Designing a minibinder against a putative bacterial pterin-4-alpha-carbinolamine dehydratase

Target sequence: MELISFHNIQNFLIELPGWKFENKCLVKEFKFNDYMAGITFVNRLAEQAEGENHHPDLEIGWCRVLVSCTSHDLGGVTDKDVMLAKIAEELF

Starting binder sequence: STAEVIARVRRLKAAVEEQPDDPELYDEIEVELREVLRLLESEPEFEAMYELQEALDEAGTPEAKRLVDVINEGAVEQRRRNKEAAR

The predicted pose of the binder on its target:
Amino acid sequence: MELISFHNIQNFLIELPGWKFENKCLVKEFKFNDYMAGITFVNRLAEQAEGENHHPDLEIGWCRVLVSCTSHDLGGVTDKDVMLAKIAEELF
Amino acid sequence: STAEVIARVRRLKAAVEEQPDDPELYDEIEVELREVLRLLESEPEFEAMYELQEALDEAGTPEAKRLVDVINEGAVEQRRRNKEAAR
């Protein structure tokens, strides 16, 4: 498992609209029509993350969820983080 | 050239590091940053841009955070353009 360079992160971001790379994390804020849609999204994402044994950081607000993906042990973004971002997009 | 792009980005990085709390400096940096973003082609140029982004993250001011957004938007767009041009 290796860190992805800034240059190569841009390749992945081309296919992940609304995601950005900041503070060594892939991040996106998801917005929902009602509060429980956001909670449902979180629960589904959490189930997938548990199955992959790799987890995002999540901040839940009113009808919004901020998803942050990074590999804390390496201090940056790896293929597992890109995978989590793609899973989040599929569930949303 | 690659060397010229890297030097321009590094000059911006140095400016942020020397005067991280000067709001008017960030307006000047933004103008040059937007120009240089359109010139990024090679991995070393993108790496220099990442180093500038790290300096902006460290500064942490609202103006610096706005420029990180500029970098995010510009770098992805420029990478997309470069891939299309290479076909």

All structures and binding outcomes here are computed predictions, not measurements.

1. Problem: Could I71V, in the binder's fourth helix, cost it some grip on the target? Solution: Yes, the predicted grip loosens sharply. Binder I71 only grazes target F6, yet with valine the binder has no reliable placement. So light a contact does not explain the loss, though isoleucine may support the binder's own fold. I71 stays.

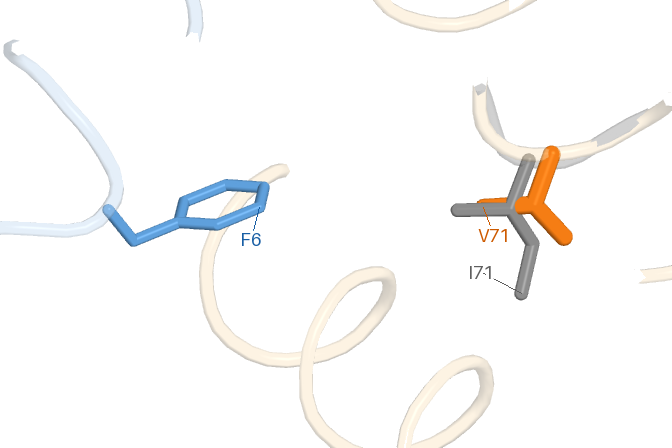
Binder swap I71V beside target F6, with the old side chain gray, the new one orange and the target residue blue. Dashes in these pictures mark polar contacts in a single prediction; the description keeps to bonds found in a majority of the models.

2. Problem: If the working design, meaning the best so far, acquires V76A in helix 4, which way does binding move? Solution: Downward, the prediction says. Binder V76 rests against target L13 and I14, and alanine reaches neither, although its backbone still hydrogen-bonds to target Q10. The lost hydrophobic packing probably outweighs new contacts elsewhere with target H7 and F21. V76 stays.

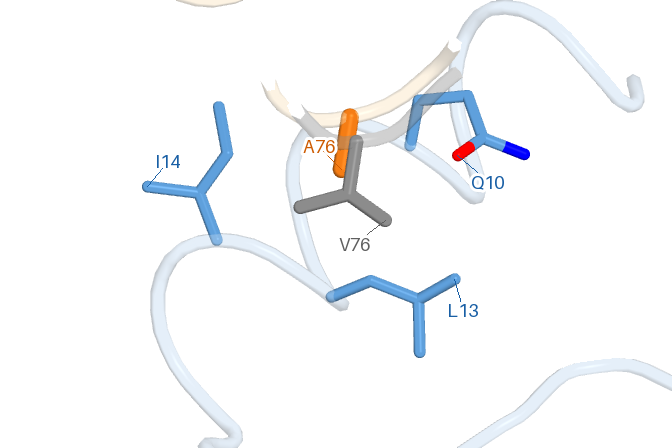
Binder swap V76A with target Q10, L13 and I14.

3. Problem: Is the F46W mutant, altered in helix 3, expected to keep, gain or lose binding? Solution: It is expected to gain a great deal. Tryptophan preserves phenylalanine's packing against target F6, H7 and Q10 and adds a hydrogen bond to H7. Its broader ring and ring NH plausibly suit this partly aromatic, partly polar patch. Elsewhere, binder E43 and K83 gain hydrogen bonds, while A75, V76 and R79 give up some contact. F46W joins the working design.

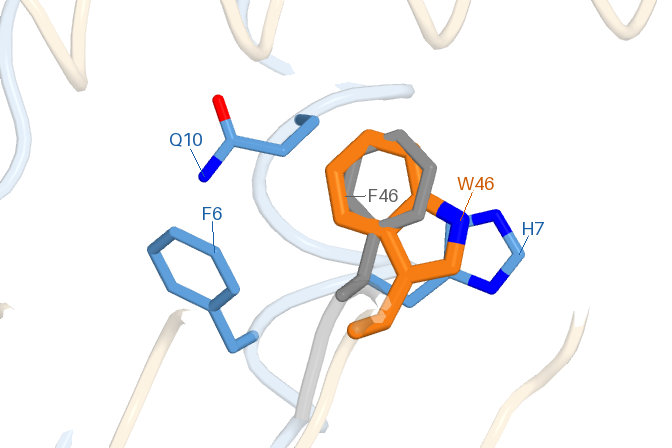
Binder swap F46W with target F6, H7 and Q10.

4. Problem: Does W46N undermine what the working design already does well? Solution: Yes, it severely undermines predicted binding, leaving no dependable bound arrangement. Asparagine can form hydrogen bonds, but it is probably too small and polar to replace a ring spread across target F6, H7 and Q10. W46 stays.

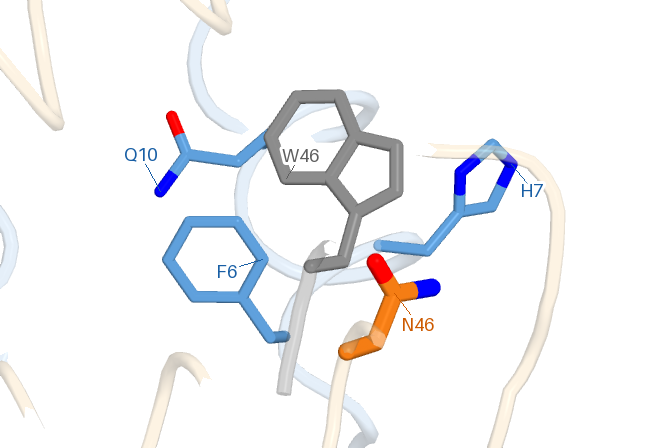
Binder swap W46N with target F6, H7 and Q10.

5. Problem: Suppose D57L enters helix 3. What happens to binding? Solution: Predicted binding falls steeply. Binder D57 lies against target N23 and hydrogen-bonds to its backbone, whereas the mutant cannot be placed with confidence. Leucine's side chain cannot make that bond, which suggests that this target loop needs a polar partner. The swap is dropped.

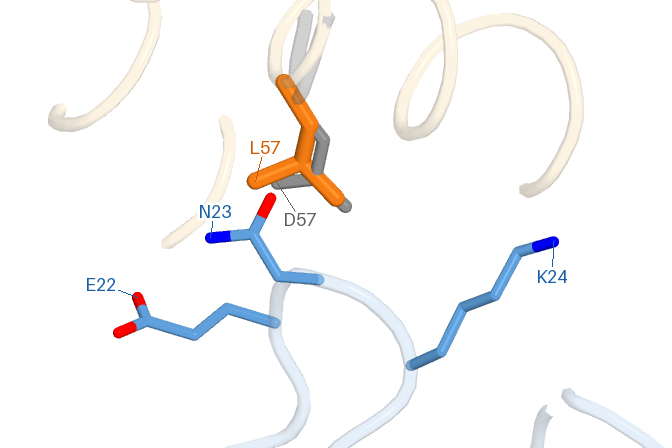
Binder swap D57L, laid onto the earlier design's pose, with target E22, N23 and K24.

6. Problem: Plainly put, does R80Y in helix 4 help or harm binding? Solution: It harms predicted binding badly. Both arginine and tyrosine lean on target I14, so the contacts do not explain the drop. A rigid ring may fit less easily than a flexible, positively charged chain. R80 stays.

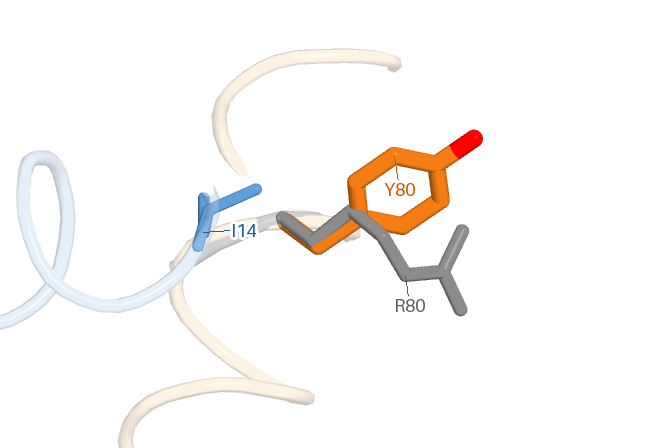
Binder swap R80Y with target I14.

7. Problem: Could Q53V in helix 3 alter the binder's grip? Solution: Yes, the modelled grip loosens. Binder Q53 hydrogen-bonds to the backbone of target F21, in a strand, and valine trades that bond for packing against target F6. The hydrophobic contact seems a poor substitute for a directional link to the strand. Q53 stays.

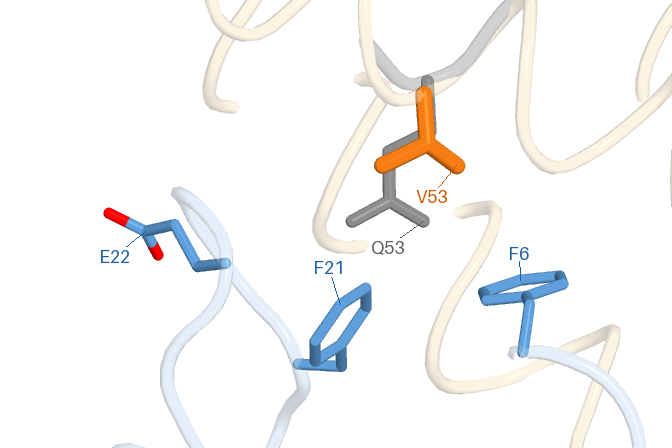
Binder swap Q53V with target F6, F21 and E22.

8. Problem: If the working design takes on R80K, which direction does binding move? Solution: Probably nowhere, as the prediction stays about flat. Lysine only brushes target I14, where arginine sits more snugly. Since tyrosine keeps that packing and fares much worse, positive charge or flexibility may matter more here than contact with I14. R80 stays.

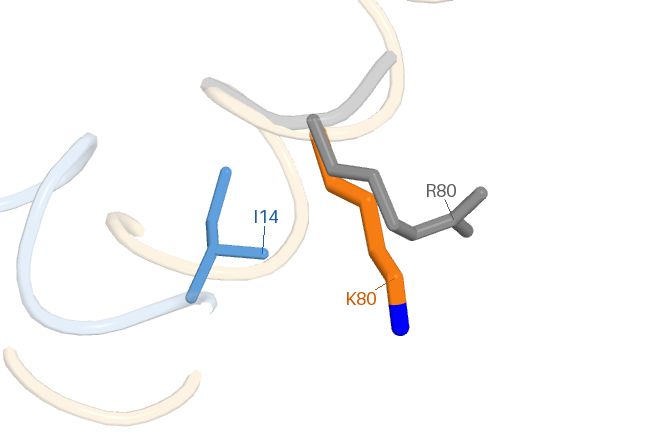
Binder swap R80K with target I14.

9. Problem: Should we expect the W46S mutant to keep, gain or lose binding? Solution: It is predicted to lose heavily, and no convincing complex emerges. Serine offers a hydroxyl but little of the surface that tryptophan lays over target F6, H7 and Q10. As with asparagine, polarity alone appears insufficient. W46 stays.

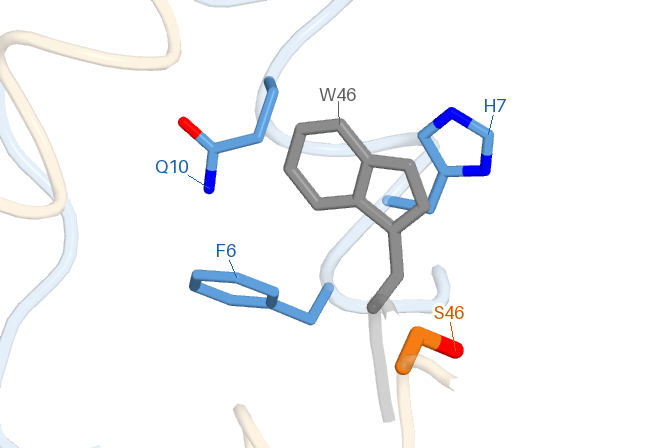
Binder swap W46S, laid onto the earlier design's pose, with target F6, H7 and Q10.

10. Problem: Does R79A in helix 4 undermine the working design's hold on the target? Solution: No, it builds on it, and predicted binding improves. Binder R79 hydrogen-bonds to target H7 and lies along H7, Q10 and N11. Alanine keeps only the Q10 contact, and binder K83 also loses its hydrogen bond to target N11. These losses do not explain a gain, but perhaps arginine is costly to hold still or crowds the patch it shares with binder W46. R79A is carried forward.

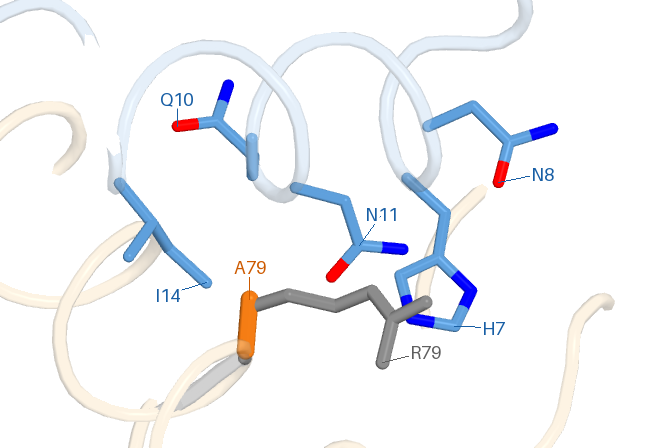
Binder swap R79A with target H7, N8, Q10, N11 and I14.

11. Problem: Say V76T is introduced. What happens to binding? Solution: Predicted binding stays roughly put. Threonine, branched like valine, keeps the packing against target L13 and I14 and adds backbone and side-chain hydrogen bonding to target Q10. Binder A75 also regains contact with target F6. The new bonds may merely repay the cost of taking a hydroxyl out of water, and the alanine result suggests that shape matters more. V76 stays.

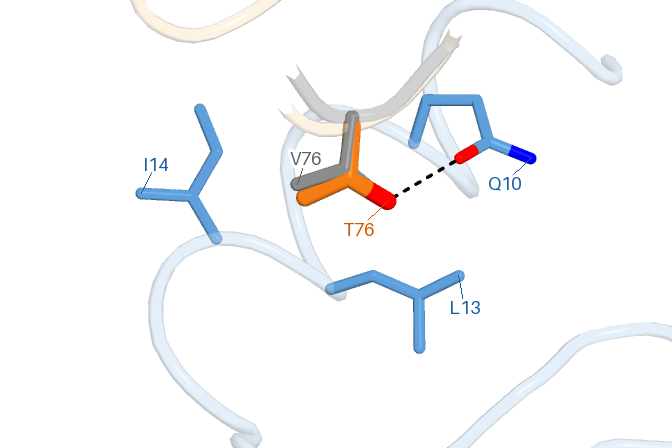
Binder swap V76T with target Q10, L13 and I14.

12. Problem: In plain terms, does N72D in helix 4 help or harm? Solution: It greatly harms predicted binding, and the mutant finds no trustworthy position on the target. Binder N72 rests against target K20 and hydrogen-bonds to the backbone of target F21. Aspartate has nearly the same shape but lacks the amide NH2, so it probably cannot donate that bond. Its charge may also sit poorly near binder D69 and target E22. N72 stays.

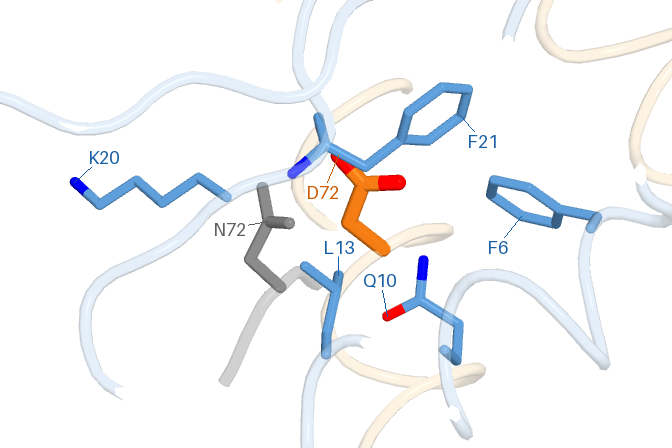
Binder swap N72D with target F6, Q10, L13, K20 and F21.

13. Problem: Could M49W in helix 3 change how firmly the binder grips? Solution: Yes, the computed grip becomes far looser. Binder M49 nestles against target F6, which tryptophan hardly reaches despite its size. Binder E43 loses touch with target H7, and W46 no longer packs against target Q10. Helix 4 gains contacts, including a salt bridge from K83 to target E15, but the bulky ring seems to shift the interface away from a better fit. M49 stays.

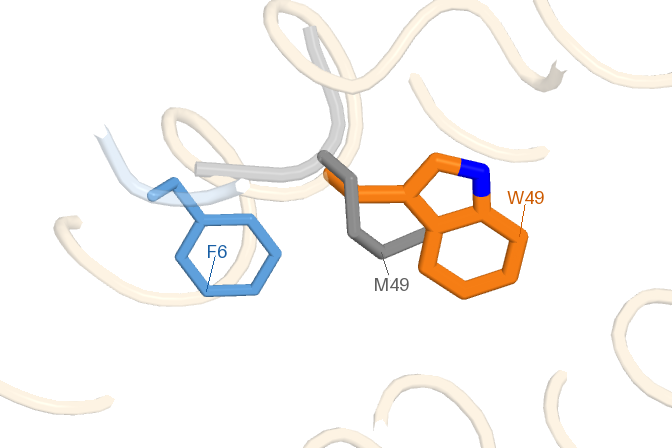
Binder swap M49W with target F6.

14. Problem: Were the working design to acquire W46G, where would binding go? Solution: Far downward, by prediction. Glycine gives up tryptophan's contacts with target H7 and Q10 and only skims target F6. Binder E43 moves its hydrogen bond from target H7 to S5, and binder R80 leaves target I14. New contacts with target F21 and K24 apparently cannot replace the missing ring, and glycine may also weaken the helix. W46 stays.

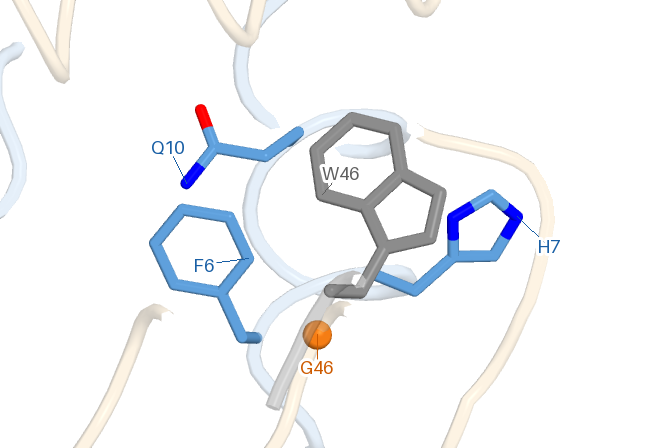
Binder swap W46G with target F6, H7 and Q10.

15. Problem: Is the R11S mutant, altered in the binder's first helix, expected to keep, gain or lose binding? Solution: It is expected to keep about the same binding. Neither arginine nor serine makes lasting contact with the target, which probably explains the indifference. The working design retains R11.

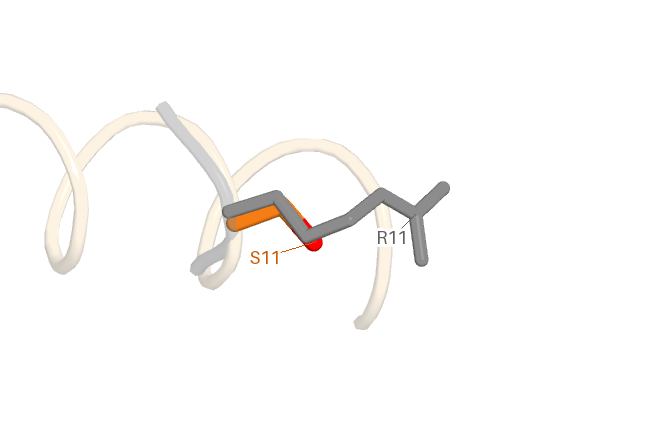
Binder swap R11S, with no target residue close enough to be drawn.

16. Problem: Does D57E undermine what the working design has achieved? Solution: No, it builds on it, with better predicted binding. Glutamate, like aspartate, sits against target N23 and hydrogen-bonds to its backbone. Binder E43 stops packing against target H7 but keeps its hydrogen bond there. The contacts leave the gain unclear, though a longer side chain may reach the loop with less strain while retaining the polarity that leucine lacks. D57E is carried forward.

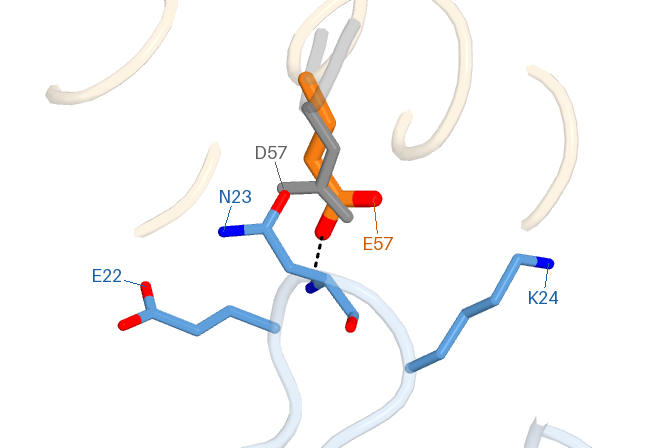
Binder swap D57E with target E22, N23 and K24.

The best design overall carries F46W, R79A and D57E. It has a confidently modelled interface and is predicted to bind far better than the starting binder.

Final binder sequence: STAEVIARVRRLKAAVEEQPDDPELYDEIEVELREVLRLLESEPEWEAMYELQEALEEAGTPEAKRLVDVINEGAVEQARRNKEAAR

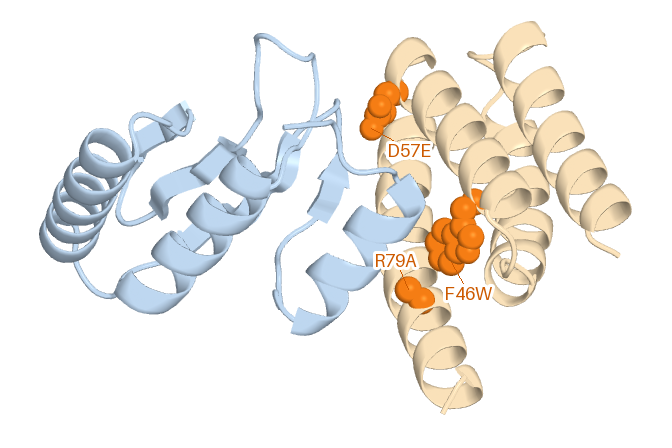
The whole final complex, with the target pale blue, the binder pale orange and the changed side chains W46, A79 and E57 as orange spheres.

Against this target, the predictions favor an interface carried by binder helices 3 and 4. Position 46 wants a large aromatic side chain over target F6, H7 and Q10, with tryptophan the best of those tried. Beside it, flexible M49 suits target F6. In helix 4, a branched valine or threonine at 76 covers target L13 and I14, small alanine does better than arginine at 79, and either arginine or lysine serves at 80.

The predictions also favor polar side chains that meet the target's backbone: binder Q53 and N72 at target F21, and an acidic residue at 57, preferably glutamate, at target N23. In the final model, binder Y50 lies against target F6 and F21, and binder E54 and D69 form salt bridges with target K24 and K20 respectively, though no swap tests their worth.

The changes to avoid, by prediction, are small residues at binder position 46, alanine at 76, tryptophan at 49, tyrosine at 80, hydrophobic replacements at 53 or 57, and aspartate at 72. Even trimming binder I71 to valine is costly, so a residue with little target contact is not always free to change.